Stepwise redesign of a minibinder against a Nostoc methyltransferase

The target was a class I SAM-dependent methyltransferase from Nostoc, possibly a single domain of the protein.

Target sequence: MFLVFLGIIYSLEVPKSVVEIGCGTGKNTLLLSQIAMKVCAIDFSAQMIEKAKEKVRSANVVFLTEDITKQWTCGNESADLVTCNLVLEHIEDLSLIFSEASRVLVKGGYFFICELHPFKQYQGTKANFQRQQESIEIPAFVHHLSEFFNTAKLHGFLLEDFKEWWHEQDKNKPPRLVSILLRM

Starting minibinder sequence: MKRIVKIYKNEDGDVIADLNGNELELDADSSEEVFLELTRIFSQLSYLNVEPSYDPETDIYKIVLTRK

Predicted structure:
Amino acid sequence: MFLVFLGIIYSLEVPKSVVEIGCGTGKNTLLLSQIAMKVCAIDFSAQMIEKAKEKVRSANVVFLTEDITKQWTCGNESADLVTCNLVLEHIEDLSLIFSEASRVLVKGGYFFICELHPFKQYQGTKANFQRQQESIEIPAFVHHLSEFFNTAKLHGFLLEDFKEWWHEQDKNKPPRLVSILLRM
Amino acid sequence: MKRIVKIYKNEDGDVIADLNGNELELDADSSEEVFLELTRIFSQLSYLNVEPSYDPETDIYKIVLTRK
Repeated sequence: MFLVFLGIIYSLEVPKSVVEIGCGTGKNTLLLSQIAMKVCAIDFSAQMIEKAKEKVRSANVVFLTEDITKQWTCGNESADLVTCNLVLEHIEDLSLIFSEASRVLVKGGYFFICELHPFKQYQGTKANFQRQQESIEIPAFVHHLSEFFNTAKLHGFLLEDFKEWWHEQDKNKPPRLVSILLRM
Repeated sequence: MKRIVKIYKNEDGDVIADLNGNELELDADSSEEVFLELTRIFSQLSYLNVEPSYDPETDIYKIVLTRK
């Protein structure tokens, strides 16, 4: 996961301003702080933000505790890059996320998404059913790959790159990750 | 564009990715494994020329990236 993020992000032109959606404890934020002029890192968990601030002390990073399913504090056309990593499986309506990404990105800016491949969720549907019968339900939403592309098109994005990633030892198995690079 | 990634262990034994002079500590045990994986990732990007190398005197792995 992290090396895919590093490889794709480091291959892009140096972004001036980055909005990171779902920064968690700041693992990706640290990388972004070293390559971008400024970073706005967002997470809904104040606890995660506190840990991220301890890890990432760079003056060019601003941390925001916000619910990304609502309007983002970031201004219109204020970012060259929006990143979203391992977040969207917990969000039912992707339209709001794509609408806000479209709003905050400059023309020619990038929206980078890296998520677990949905095939893992298809496989887990049977396991989740058994766990629902035994104990605690874990809310997750399956987003088919076509849903990402259709939603992106509706919000003015063009597909720049799409990759599926396998662990090197996974012969004849479904990919573990999907990475989607969109352009405004 | 020309970008360089160096991968090595620091004095404490941590695996480092040096991104054009910016050091990033990785959660990894092997510089060689990181080098091979990053080389594989970069090589899938059709717009990049990727030149991997290893210097046994310094124990530093290096990946030079240029656009086609």

All structures and binding outcomes here were computed, and none was checked by experiment.

Step 1 applied R40Y/F42Y to the binder's helix, and predicted binding was improved. Phe42 had rested against target Gly7; Tyr42 kept that contact and added a hydrogen bond to the glycine backbone, which a phenylalanine side chain cannot make. Tyr40, like the arginine before it, only grazed target Trp165. The new bond may have helped, although the replacements were not tested separately. This design became the parent, the running best on which the next step was built.

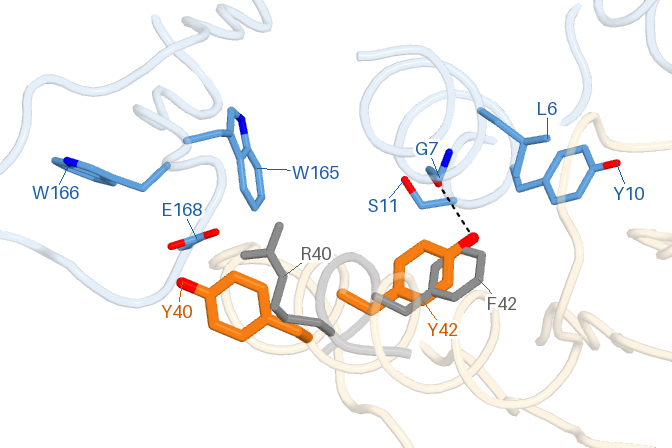
F42Y and R40Y near target Gly7 and Trp165, with old side chains in gray, new ones in orange and target residues in blue. These views use one predicted model apiece and draw its polar contacts as dashes; the text goes by what most predictions agree on, which may be fewer bonds.

In step 2, I4A/A17V/Y47W gave a higher predicted affinity. In a binder loop, Tyr47 had hydrogen-bonded to target Ser11 and lain against Asp161 and Leu181, whereas Trp47 laid its broader ring against Ser11 and Asp161. The strand residues Ala4 and Val17 only brushed target Tyr10 and Leu6, respectively. Binder Asn22 gained a hydrogen bond to the backbone of target Gln34, while Tyr42 lost its bond to Gly7. These mixed changes pointed to no single cause. All three replacements were carried forward.

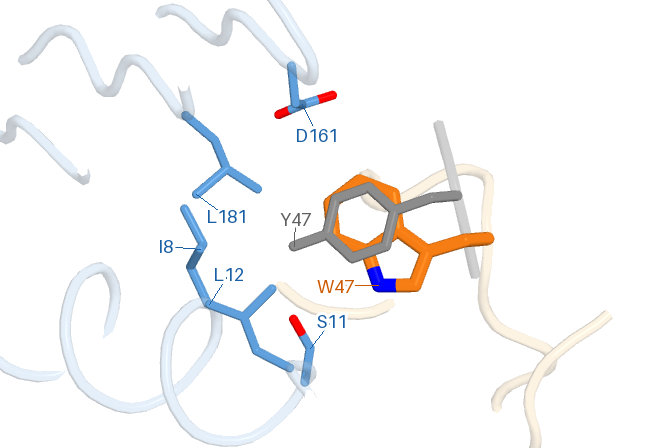
Y47W with target Ser11, Leu12, Asp161 and Leu181.

Step 3, Y42N/L48V, was computed to be favorable. Tyr42 had been left simply leaning on target Gly7. Asn42 hydrogen-bonded to the Gly7 backbone and to target Tyr10, and also sat against that tyrosine. A short amide can both donate and accept hydrogen bonds, and it may have let the helices nestle closer, since binder Leu38 now reached Tyr10 and Ile41 reached Gly7. Position 48 stayed at the fringe of target Ser11, making Asn42 the likelier contributor, though this was not isolated. The variant became the parent.

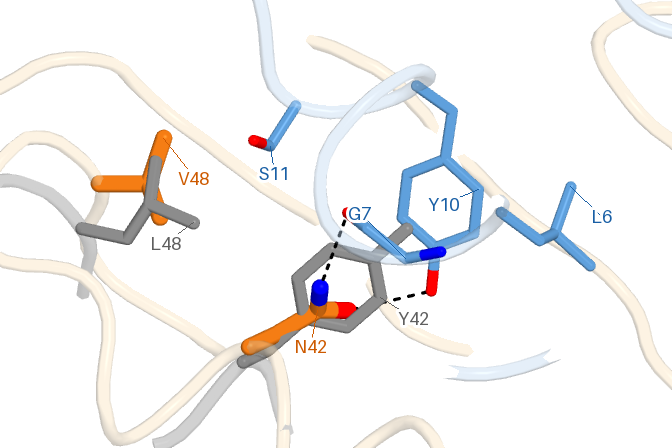
Y42N and L48V beside target Gly7, Tyr10 and Ser11.

With M1N/V5F in step 4, predicted binding was essentially unchanged. On the binder's first strand, Met1 had only skimmed target Ser11 and Glu13, and Asn1 made no lasting contact. Phe5 retained the valine's contact with target Tyr10 and extended to Leu6. Meanwhile, binder Val17 lost Leu6 and Asn42 lost its bond to Tyr10, so gains and losses may have cancelled. The parent was kept.

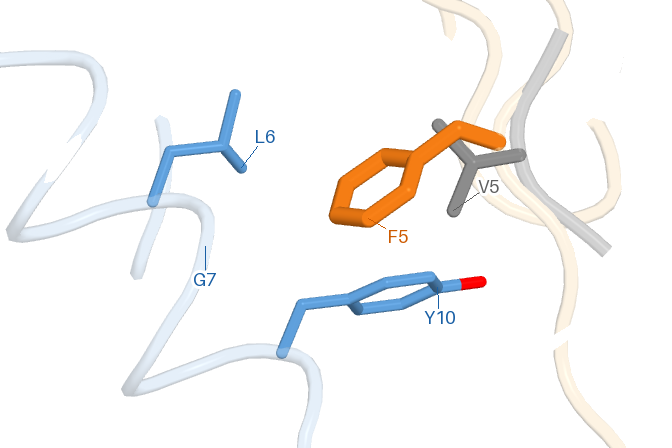
V5F with target Leu6, Gly7 and Tyr10.

Step 5 introduced N22S/I41F, and predicted affinity was much lower. Ser22 still touched target Gln34 but lacked the asparagine's hydrogen bond to its backbone. On the binder's helix, Ile41 had fitted among target Leu3, Val4, Gly7 and Trp165. Phe41 lost Gly7, and binder Leu38 came away from Leu3. A rigid ring may have been too bulky for the close approach that a glycine allows, but either replacement could have been responsible. Neither was retained.

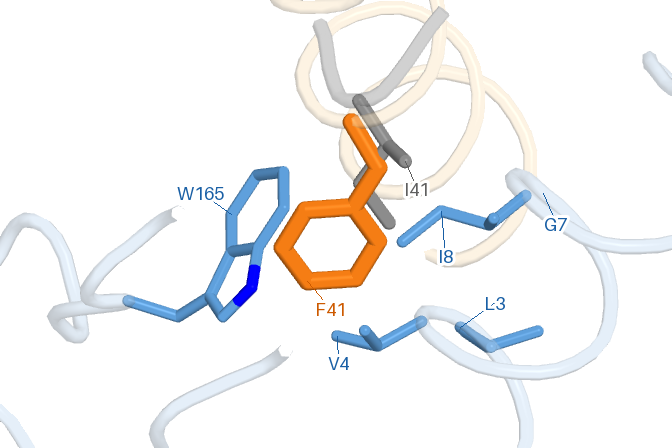
I41F among target Leu3, Val4, Gly7 and Trp165.

Predicted binding was weaker for M1Y/W47H in step 6. In the current parent, Trp47 hydrogen-bonded to both the backbone and side chain of target Ser11 and covered Leu12, Asp161 and Leu181. The smaller His47 kept only the side-chain bond. Tyr1 gained a bond to the Ser11 backbone and a contact with target Glu13, which apparently did not make up for the surface left uncovered. The parent stayed in place.

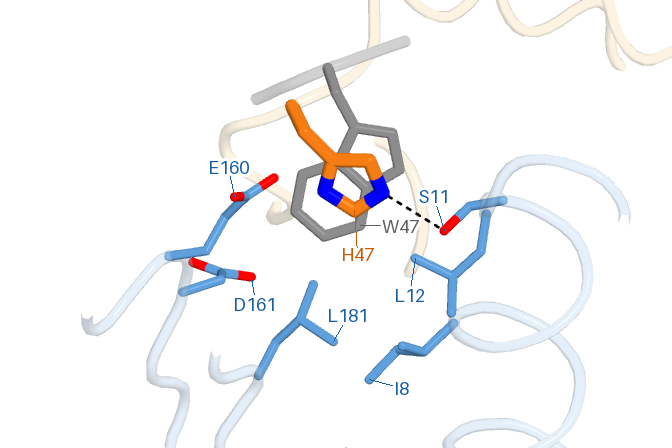
W47H near target Ser11, Leu12, Asp161 and Leu181.

Step 7, L45T/W47F, was computed to be strongly unfavorable. Phe47 covered much the same target patch as the tryptophan but, having no ring NH, made no hydrogen bond to Ser11. In the same loop, the shorter, polar Thr45 hardly reached target Ile8, against which Leu45 had rested. Binder Ser46 formed new bonds to target Glu160 and Asp161, yet these seemed a poor exchange for the losses on either side of it. The variant was dropped.

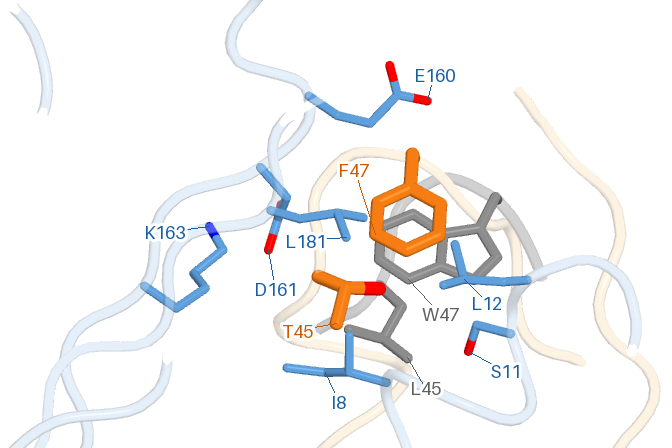
W47F and L45T with target Ile8, Ser11, Asp161 and Leu181.

In step 8, R3N/L19H/L65H greatly reduced predicted binding. All three strand positions had bordered target Tyr10. Arg3 had lain along it and hydrogen-bonded to its backbone, while Asn3 scarcely reached it. His19 stayed against the tyrosine and supplied a backbone bond of its own, but His65 touched only Ser11. Making both leucines polar probably weakened the nonpolar lining around the ring, and may also have disturbed the binder's core. The parent was retained.

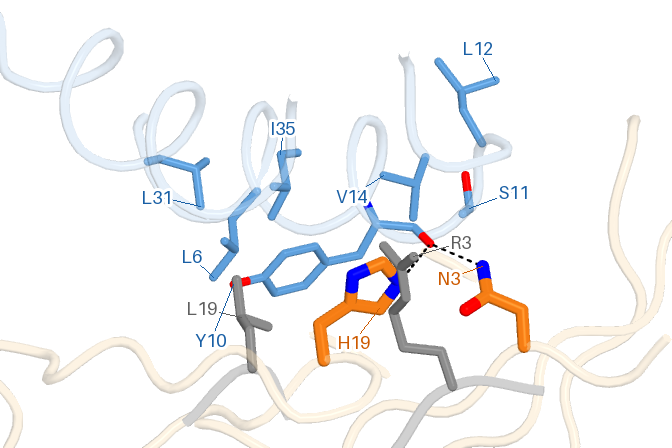
R3N and L19H around target Tyr10, Ser11 and Leu12.

For N42Y/W47R in step 9, predicted affinity was far lower. Returning to tyrosine at position 42 left a contact with target Gly7 but removed the asparagine's bonds to Gly7 and Tyr10. Arg47 hydrogen-bonded to target Tyr110 and gave up the tryptophan's whole patch, with no salt bridge to Asp161 in return. A flexible, charged chain was probably a poor substitute for a flat ring there, although the two losses could not be separated. Both replacements were discarded.

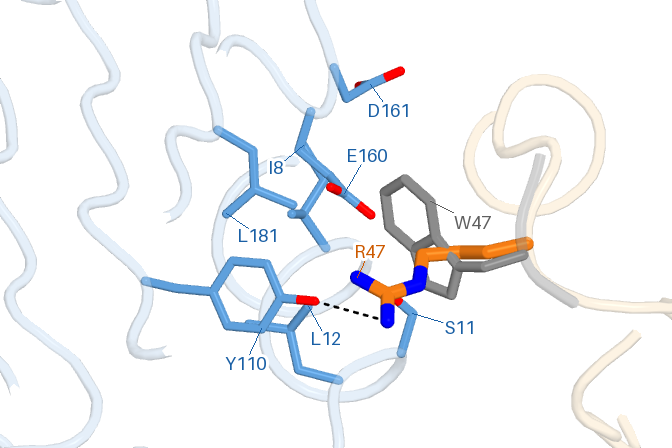
W47R with target Ser11, Tyr110, Asp161 and Leu181.

Step 10 tested E23A/L24V on the binder's third strand, and predicted binding was much weaker. Position 23 had little contact with target Gln34 as either glutamate or alanine. Leu24 had spanned target Leu30, Leu31 and Gln34, and the shorter Val24 no longer reached Leu30. This suggested that side-chain length mattered, but so small a change in contacts did not fully explain so large a drop. The parent was unchanged.

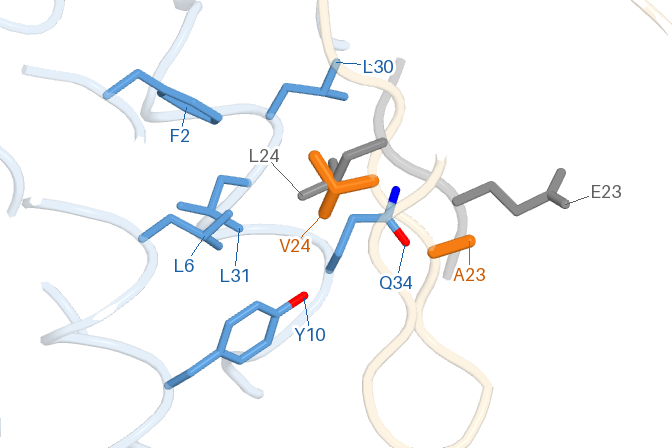
L24V and E23A beside target Leu30, Leu31 and Gln34.

The L19I/I41V/N42F combination in step 11 was computed to be unfavorable. Ile19 held on to target Tyr10 and added Leu6. Val41, a carbon shorter than isoleucine, kept target Val4, Gly7 and Trp165 but lost Leu3. Phe42 lay on Gly7 without the asparagine's hydrogen bonds. The losses along the binder's helix plausibly outweighed the gain on the strand, and none of the replacements was adopted.

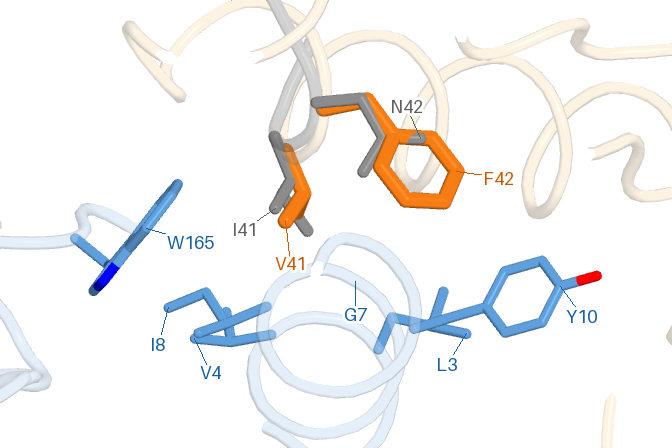
I41V and N42F with target Leu3, Gly7, Tyr10 and Trp165.

Step 12 brought L24F/E37M/Q44R, with a sharply lower predicted affinity. Phe24 met the same target residues as the leucine, and Met37 touched target Leu3 as the glutamate had. Arg44 preserved the glutamine's contacts with target Lys163 and Trp165 and added a bond to the Glu164 backbone. The contacts offered little explanation, since the main losses, around target Leu6 and Tyr10, had also appeared in step 4 without penalty. Crowding by Phe24 or a positive charge beside Lys163 remained possibilities. The parent was kept.

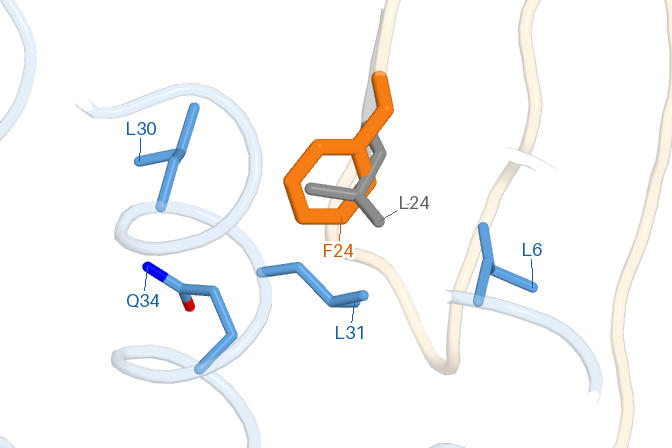
L24F against target Leu30, Leu31 and Gln34.

Predicted binding was reduced by L19F/E37Q in step 13. Gln37 maintained the contact with target Leu3. Phe19 left target Tyr10, which the leucine had flanked, and lay against Leu31 and Ile35 instead. Those nonpolar partners suit a phenyl ring, but they may have been worth less than Tyr10, and the loss of charge at position 37 could also have contributed. The variant was set aside.

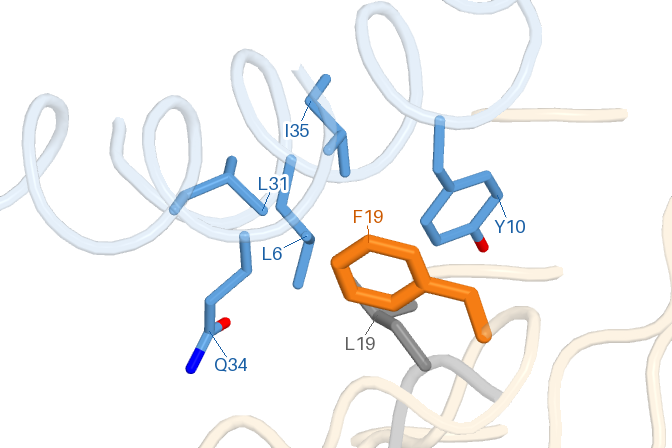
L19F with target Tyr10, Leu31 and Ile35.

Step 14, R3I/N22H/I41S, was computed to be highly unfavorable, and the binder could not be placed reliably on the target. The replacements removed Arg3 and Asn22, which had bonded to the target backbone at Tyr10 and Gln34, and put a small polar serine in the nonpolar site of Ile41. Weakening several anchors at once was a plausible cause, but the new contacts were too uncertain to interpret. The parent stood.

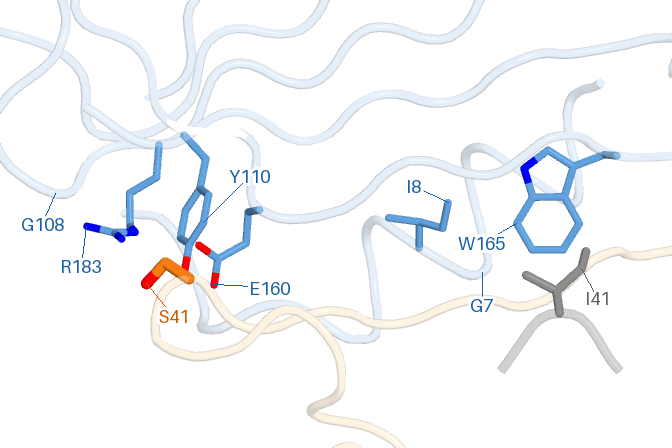
I41S in the variant laid onto the parent's pose, with target Gly7, Ile8 and Trp165 among the residues drawn.

In step 15, L26M/Y40W/I41Y made predicted binding much weaker. Met26, in a binder loop, kept target Phe2 and added Leu3. Trp40 lost the contact that Tyr40 made with target Trp165 in the parent. Tyr41 behaved like Phe41 in step 5, losing target Gly7 while binder Leu38 separated from Leu3. The repeated pattern supported the inference that an aromatic ring fitted poorly at position 41, though neither ring was tested alone. Nothing was carried forward.

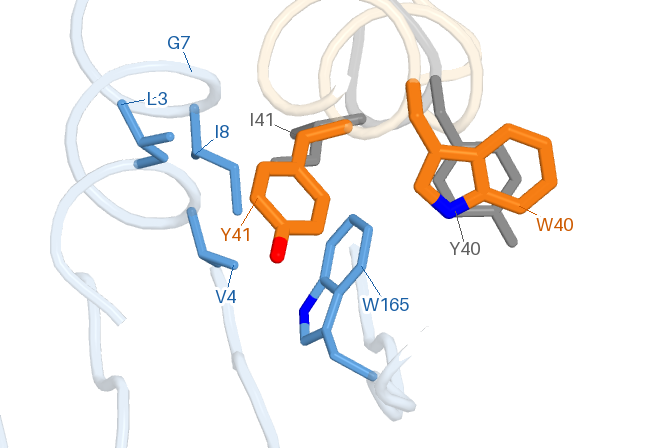
I41Y and Y40W near target Leu3, Val4, Gly7 and Trp165.

Q44E/L45Y in step 16 gave a far lower predicted affinity. Glu44 still touched target Trp165 but lost Lys163, including the main-chain hydrogen bond, despite the complementary charge. Tyr45 left target Ile8, lay against Leu3, Val4 and Trp165, and bonded to the Leu3 and Val4 backbone. The binder shifted as a whole, and its Asn22 and Asn42 lost their bonds to the target backbone. The larger ring may have been accommodated only by displacing these anchors. The parent was retained.

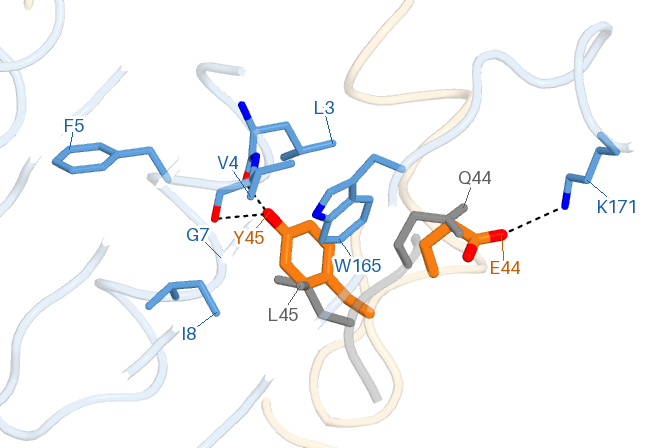
L45Y and Q44E with the parent laid onto the new pose, near target Leu3, Val4, Ile8 and Trp165.

With N42F/L45S in step 17, predicted binding was reduced. Phe42 touched target Gly7, Tyr10 and Ser11 but again lacked the asparagine's hydrogen bonds. Ser45, much like threonine earlier, made only glancing contact with target Ile8. Both changes probably loosened the fit along the target's helix, and neither was kept.

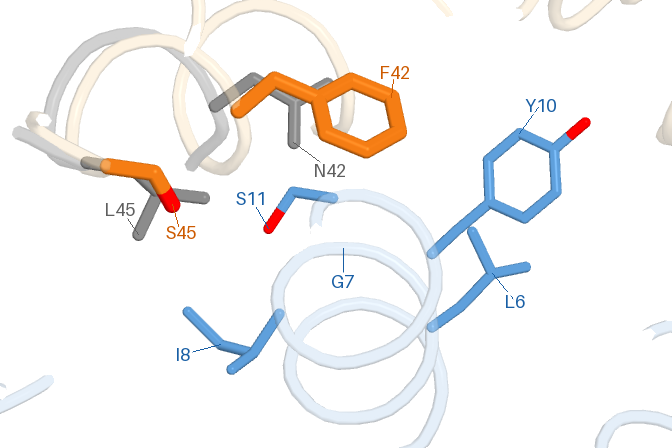
N42F and L45S with target Gly7, Ile8, Tyr10 and Ser11.

The best design overall was the parent from step 3, which differed from the start by I4A/A17V/R40Y/F42N/Y47W/L48V. Its predicted binding was much stronger than that of the starting design, and its interface was modelled with confidence.

Final minibinder sequence: MKRAVKIYKNEDGDVIVDLNGNELELDADSSEEVFLELTYINSQLSWVNVEPSYDPETDIYKIVLTRK

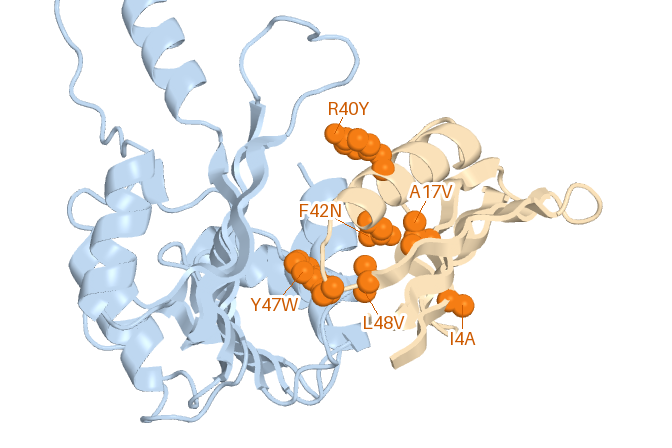
The final complex, with the target in pale blue, the binder in pale orange and side chains that differ from the start as orange spheres.

Because every step combined replacements, the preferences at single positions remained inferences. The predictions favored a close aliphatic fit along the target's N-terminal helix, with binder Leu38 against Leu3, Leu6 and Tyr10, Ile41 between that helix and Trp165, and Leu45 on Ile8. They favored a small amide at binder position 42, bonding to target Gly7 and Tyr10, and tryptophan at 47, which combined broad coverage with hydrogen bonding to target Ser11. Target Tyr10 was best flanked by binder Arg3, Val5, Leu19 and Leu65. At the edges, binder Asn22 and Leu24 held the target helix around Gln34, and Gln44 met target Lys163 and Trp165.

The predictions argued against aromatic or smaller residues at binder positions 24 and 41, small polar or bulky ones at 45, a return to a ring at 42, charge at 44, histidine at 19 and 65, and giving up Trp47. New hydrogen bonds at the periphery did not rescue variants that had lost the central fit.